Substitutions in a minibinder against a bacterial RimI-like acetylase

The target is a bacterial ribosomal protein S18 acetylase RimI-like enzyme.

Target sequence: MQALTIRHVDPDDLTACHTIEARCFPPSEAAWTSSLRNRIENYPEGFLVAELDGRVVGQVNSGSTDKDDITDEEFKQLIGHEPDGRYMVIFSLSVHPDYRNRGIADRLMTDFIKQARKMGKDAVKLLCKEDLIPFYARHGFEHEGLSQSTHGGAAWHAMTLHLSD

Starting binder sequence: MTAEEIFQELSEMLKTLEKYKDDPKEYEMAKEAAISFFNFIKEQGFLGKFSKRRIESLKEKAKDFEDIKKYVKELEQ

The two are predicted to dock like this:
Amino acid sequence: MQALTIRHVDPDDLTACHTIEARCFPPSEAAWTSSLRNRIENYPEGFLVAELDGRVVGQVNSGSTDKDDITDEEFKQLIGHEPDGRYMVIFSLSVHPDYRNRGIADRLMTDFIKQARKMGKDAVKLLCKEDLIPFYARHGFEHEGLSQSTHGGAAWHAMTLHLSD
Amino acid sequence: MTAEEIFQELSEMLKTLEKYKDDPKEYEMAKEAAISFFNFIKEQGFLGKFSKRRIESLKEKAKDFEDIKKYVKELEQ
């Protein structure tokens, strides 16, 4: 018995969010505790968590900018973050490994896009690995090509969802 | 990345193990993440880069986690 709830992050969610992040991404790519704390404290309106049976099982977090180039590593620390910026940029979307294949990532993405529209954003942008391109395409993102980012030593593809209305 | 930043992150990861010590599923997940991070900083050349005080702090935080103690000891090289 329990429905999945998507909600804005609380400061008490930090440990769960970081634990999920650290298990979903290698240490060279995963956000560190200080980065997640910064995002929780300074842009909670762009930070959603998925909760199932009182447990945080997934998260999506972001920054906002007017810049077209989203590859700046300092932006992941919210340097240059502008809450009223035109673009919402997803830094991380992750789901607890034991809770995969239950539609949680799709629910997080659906609700995040709804939040971005509510905030009046012109687009949602992100960088993802090649194998996730189909996932984001399913949510209406267009593949812009390989980006210049070498975050964590990996290749990253730029994806953009243009928001209508 | 600096030795100070790594020390702070390791401290947070060890605190997470303590927080989850009575939740076996979450504990195992947090333990695996910590071990992965220890191996990463070893690969990045940070063995022997921490002060005695920092090492003792990590040892104290890891004292009840047998599988983690050996990784903290490795940092002394």

All structures and binding outcomes described here are computed predictions, not measurements.

The first mutant carries F37E in helix 2 of the binder, where F37 rests against target W32. All told, it is predicted to bind much more weakly than the template, meaning the best design so far, here the starting one. The binder adopts a different pose, with E37 against target T33 and paired with target R37. A charged side chain is probably a poor replacement for a ring beside tryptophan, and the template is kept.

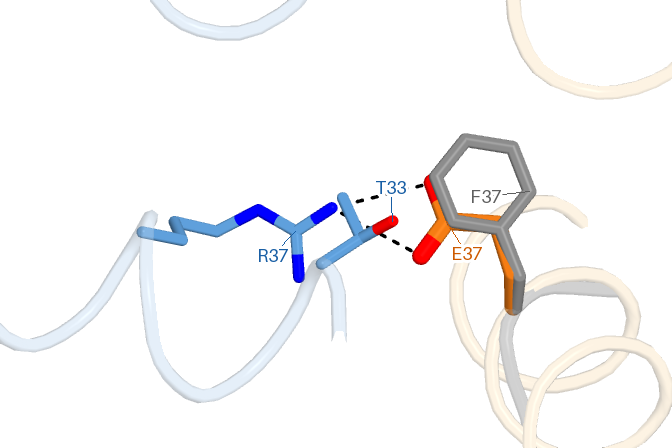
F37E near target T33 and R37, with the old binder laid onto the new pose, the old side chain gray, the new one orange and target residues blue. Each close-up shows one of several predicted models, with close polar atoms joined by dashes; the discussion ignores those that don't recur across predictions.

E9S+E12T+Y20A alters helix 1. E9 hydrogen-bonds to target H18 and T33 and lies against W32, E12 contacts target T33 and R37, and Y20 covers target T15 and T19. For this binder, the combination is predicted to hinder binding severely and is dropped. No reliable pose emerges. All three side chains become shorter, but the loss cannot be assigned to any one of them.

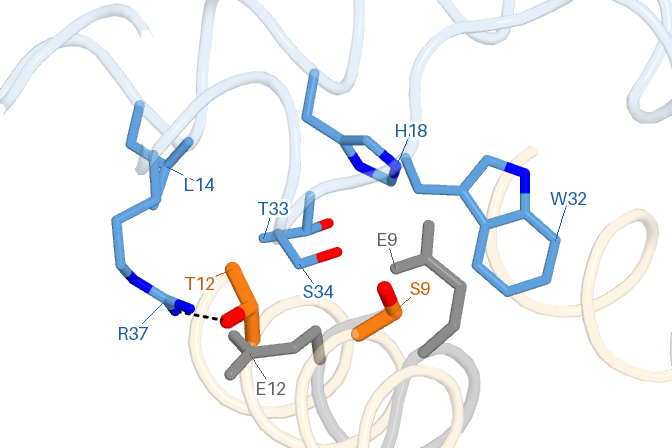
E9S+E12T with target L14, H18, W32, T33, S34 and R37.

F40W enlarges a helix 2 ring that lies against P27 and S28 in a target loop. For modelled binding, the substitution is beneficial, and the mutant becomes the template. W40 touches target P27 and W32, and binder F37 now reaches P27 too, although binder K25 loses contact with target D98. The broader indole probably helps by spanning the proline and tryptophan, both good partners for an aromatic face.

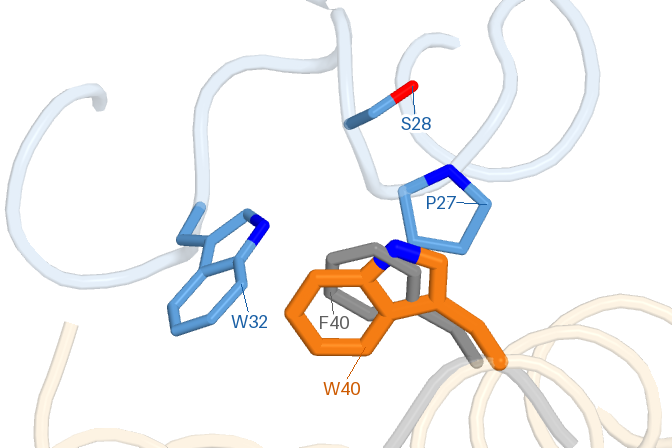
F40W with target P27, S28 and W32.

E12D shortens the helix 1 glutamate that touches target T33 and forms a salt bridge with target R37. Predicted binding goes down against the template, which stays. D12 keeps both interactions, so its own contacts do not explain the result. Elsewhere binder F37 loses target P27, amid other small shifts, and aspartate's lower helix propensity may also contribute.

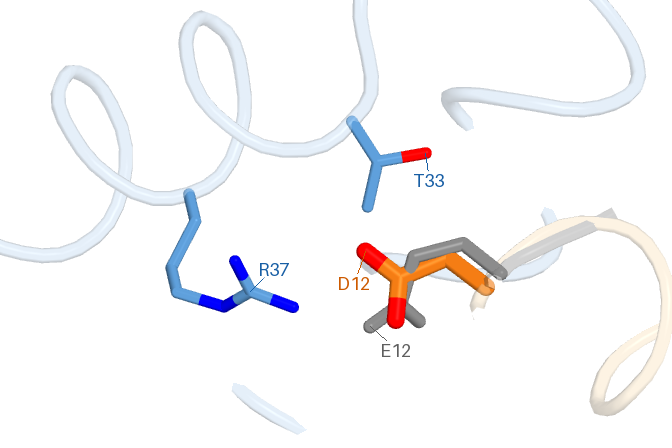
E12D with target T33 and R37.

F37W enlarges the helix 2 phenylalanine now lying against target P27 and W32. Relative to the template, it makes the predicted interaction weaker and is not kept. W37 retains both partners, but binder I6 and W40 lose target W32, while binder E5 gains it. The extra bulk seems to displace useful neighbors. Taken with F37E, this suggests a site suited to a nonpolar ring of moderate size.

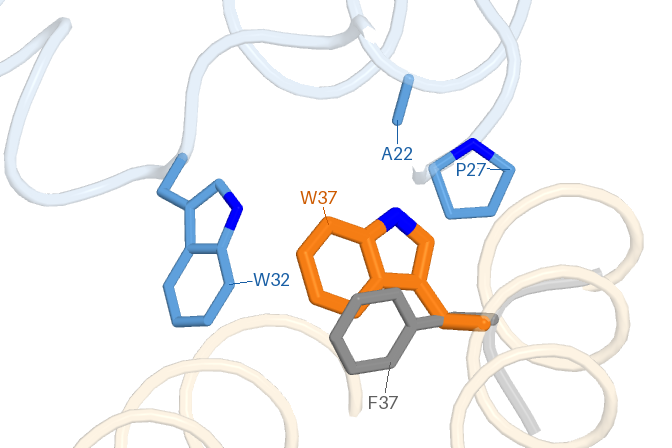
F37W with target A22, P27 and W32.

W40V puts a small branched residue in place of the helix 2 indole that spans target P27 and W32. The mutant is expected to be far looser than the template and is discarded. It cannot be placed on the target with confidence. The order of tryptophan, then phenylalanine, then valine suggests that position 40 needs a broad surface as well as hydrophobicity.

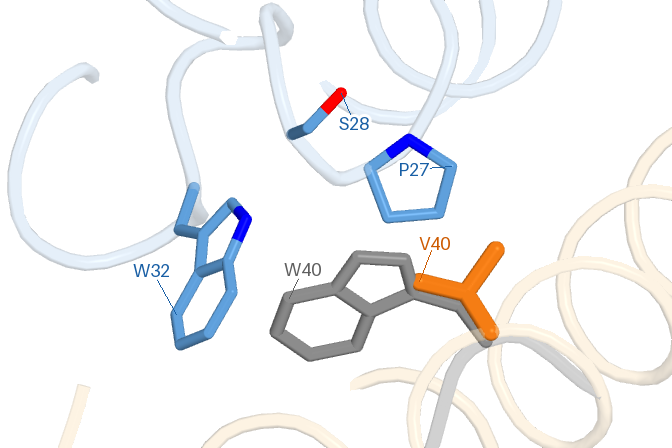
W40V laid onto the earlier design's pose, with target P27, S28 and W32.

S36M replaces a helix 2 serine that only grazes target P27. All told, this mutant is predicted to bind more strongly, and it becomes the template. M36 makes light contact with target A22, R23, F25, P26 and P27, while binder E12 loses its salt bridge to target R37. The long, flexible side chain may fill space that serine leaves empty, though such faint contacts give only a partial explanation.

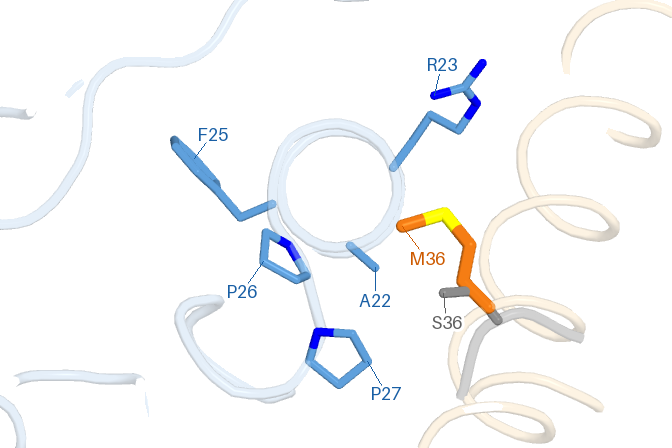
S36M with target A22, R23, F25, P26 and P27.

E26M removes a helix 2 carboxylate that forms a salt bridge with target R55 and a hydrogen bond with target H96. For this binder, the substitution is predicted to hinder binding, so the template stands. M26 lies against target A16, T19 and R55. Binder Y20 gains a hydrogen bond to the backbone of target A16, but binder M29 loses target P97. In this setting, the new contacts apparently do not repay those lost.

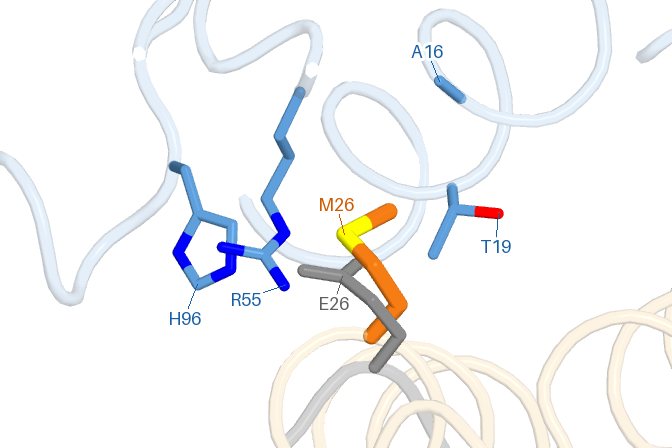
E26M with target A16, T19, R55 and H96.

M29V shortens the helix 2 methionine that nestles among target T19, I20, R23, H96 and P97. For modelled binding, it is harmful, and M29 is retained. V29 reaches only T19 and R23. Valine is nonpolar but probably too short to fill the space between the target's helix and its H96 loop.

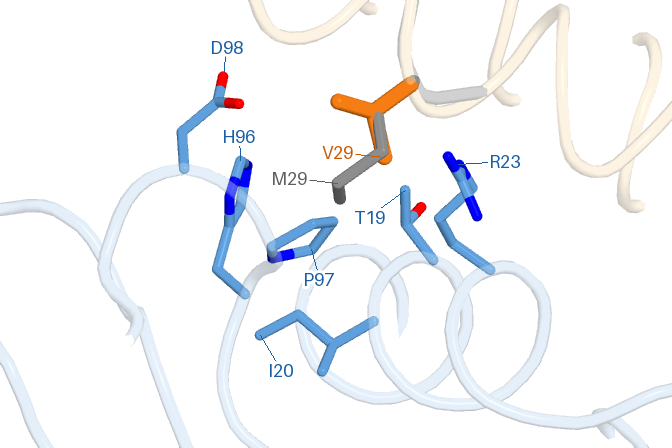
M29V with target T19, I20, R23, H96, P97 and D98.

E12V+E26M+M29L changes both helices. In the template, E12 touches target T33, E26 pairs with target R55 and H96, and M29 sits among target T19, I20, R23, H96 and P97. Predicted binding goes up, and all three substitutions enter the template. V12 keeps T33, L29 keeps all of methionine's partners, and M26 meets A16, T19 and R55. Binder Y20 bonds to the target A16 backbone and binder K25 engages target D98 and Y99, while binder M13 eases away from target H18. Since E26M alone is unfavorable, its effect appears to depend on the accompanying changes. L29 may help by holding P97 where M29 does not, but no single substitution can take the credit.

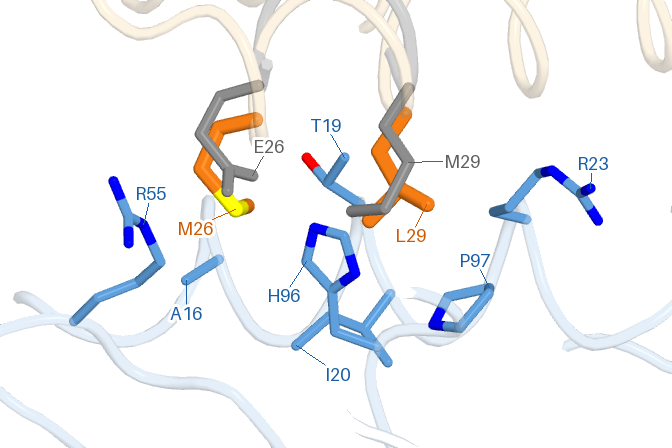
M29L+E26M with target A16, T19, I20, R23, R55, H96 and P97.

M13N makes a helix 1 residue shorter and polar where it only brushes target H18 and A22. Relative to the template, it makes the predicted interaction much weaker and is rejected. N13 still brushes H18, and so small a change in contacts does not account for the loss. Methionine may support the binder's own core, or asparagine may destabilize the helix.

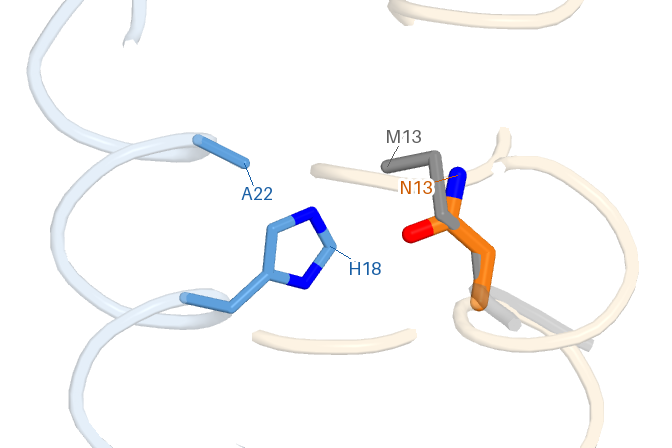
M13N with target H18 and A22.

E9K reverses the charge of the helix 1 residue that lies against target W32 and hydrogen-bonds to target H18 and T33, including the T33 backbone. The mutant is expected to be far looser than the template and is set aside. No dependable pose is found. The likely reason is that glutamate accepts hydrogen bonds from these groups, which lysine's amine cannot do.

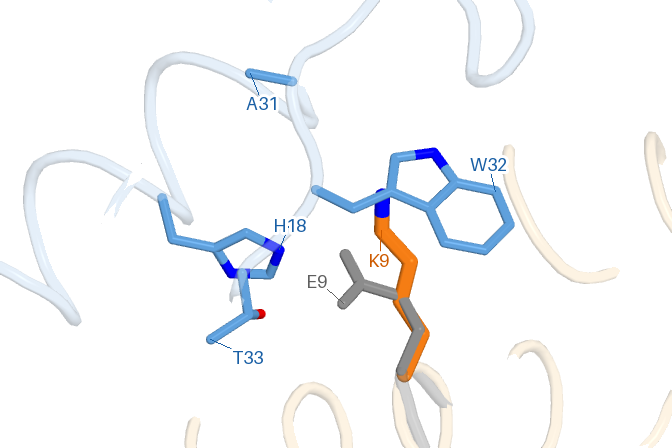
E9K laid onto the earlier design's pose, with target H18, A31, W32 and T33.

E56D shortens a helix 3 residue that has no lasting contact with the target. All told, the mutant is predicted to bind about as well as the template, which is kept. D56 also stays clear of the target, although binder E9 and M13 rest more closely against target H18. A conservative change away from the interface plausibly matters little.

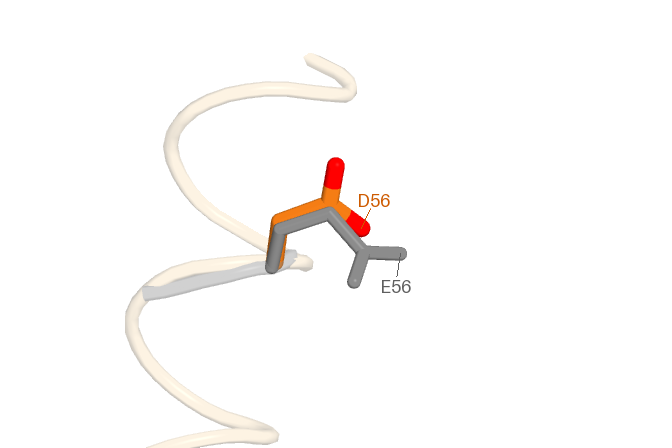
E56D, with no target residue close enough to be drawn.

K25N replaces a helix 2 lysine that touches target R55 and Y99, forms a salt bridge with target D98 and makes a backbone hydrogen bond with target H96. For this binder, it is roughly neutral for predicted binding, and K25 stays. N25 touches R55 and hydrogen-bonds to H96 and D98, while binder M26 loses target A16 and R55. Neutral hydrogen bonds can apparently stand in for the ion pair.

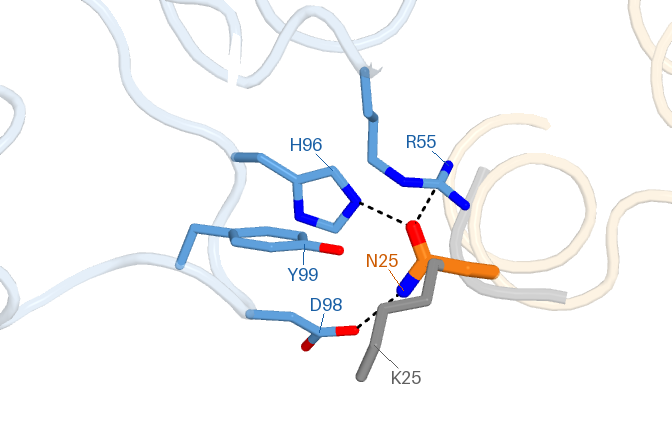
K25N with target R55, H96, D98 and Y99.

M26Q puts an amide of similar length in place of the helix 2 methionine lying against target A16, T19 and R55. For modelled binding, it is very harmful and is not adopted. The mutant has no trustworthy pose. With V12 and L29 present, position 26 seems to depend on nonpolar contact that glutamine supplies poorly.

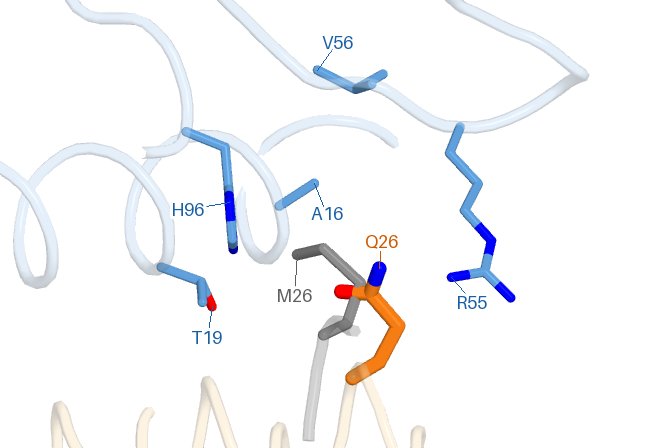
M26Q with target A16, T19, R55, V56 and H96.

M1D+D23G+E32V changes three separate sites. M1, at the binder's N terminus, touches target W32, D23 in the loop after helix 1 pairs with target R55, and E32 in helix 2 pairs with target R23. Predicted binding falls sharply against the template, which remains. The pose changes, D1 and G23 make no steady contact, and V32 only grazes target N38 and N42. Losing the salt bridges and the tryptophan contact may unseat the binder, but their shares cannot be separated.

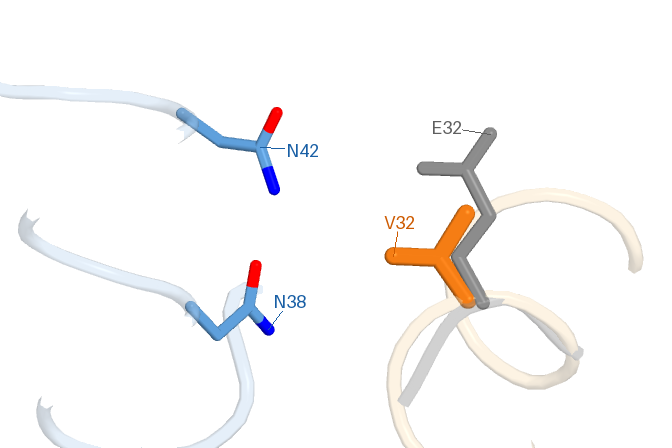
E32V near target N38 and N42, with the old binder laid onto the new pose.

M26E restores the original glutamate where helix 2 methionine now meets target A16, T19 and R55. Relative to the template, it makes the predicted interaction much weaker, and M26 is kept. No convincing pose results. Glutamate is preferred alongside E12 and M29, but methionine alongside V12 and L29. The positions therefore appear coupled, perhaps because the neighboring leucine changes how residue 26 sits against the target.

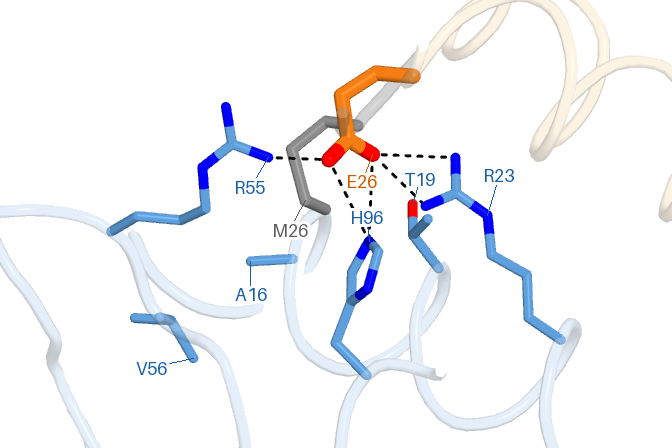
M26E with target A16, T19, R23, R55, V56 and H96.

E9T shortens the helix 1 glutamate that bonds to target H18 and T33 beside W32. The mutant is expected to be far looser than the template and is not carried forward. Its placement on the target is uncertain. Threonine can form hydrogen bonds but probably cannot reach these partners, and together with E9K it points to a need for both length and an acceptor group.

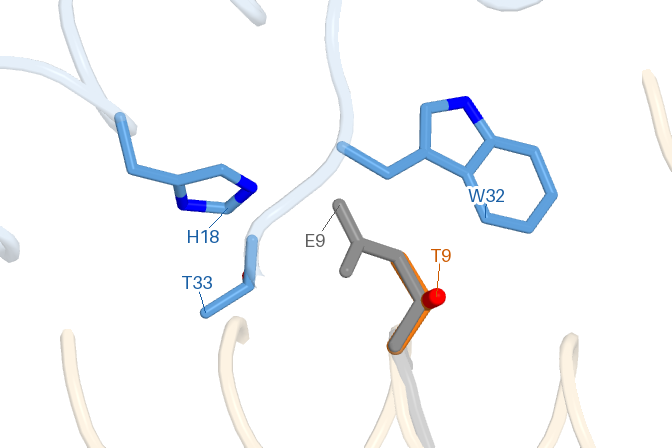
E9T laid onto the earlier design's pose, with target H18, W32 and T33.

The best design overall carries E12V+E26M+M29L+S36M+F40W. It is predicted to bind far better than the starting design, with a confidently modelled interface.

Final binder sequence: MTAEEIFQELSVMLKTLEKYKDDPKMYELAKEAAIMFFNWIKEQGFLGKFSKRRIESLKEKAKDFEDIKKYVKELEQ

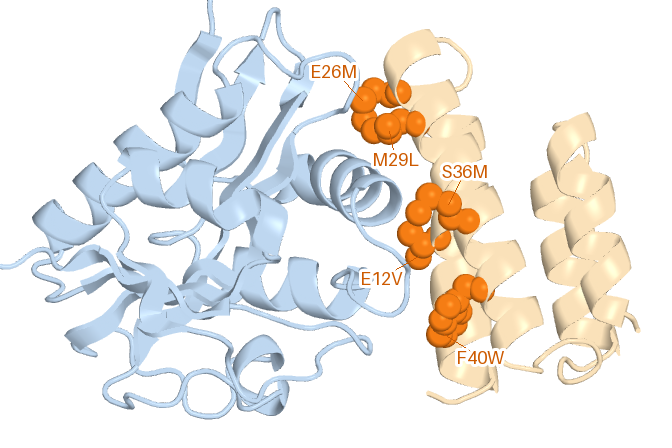
The final complex, with the target pale blue, the binder pale orange and side chains that differ from the start shown as orange spheres.

Against this target, the predictions favor glutamate at binder position 9 to bond with target H18 and T33, and phenylalanine at 37 with tryptophan at 40 to cover target P27 and W32. They favor methionine at 36 beside target R23, and a nonpolar residue at 29 long enough to reach target I20, H96 and P97. Methionine at 26 suits target A16, T19 and R55 when accompanied by V12 and L29. M13 is worth keeping despite its faint contact, as are binder D23 and E32, which pair with target R55 and R23, though neither is tested alone. Position 25 accepts lysine or asparagine, and position 56 either acid.

The predictions disfavor a short or positive residue at 9, aspartate at 12, asparagine at 13, valine at 29 or 40, and glutamate or tryptophan at 37. Once V12 and L29 are in place, glutamine and glutamate at 26 are also best avoided.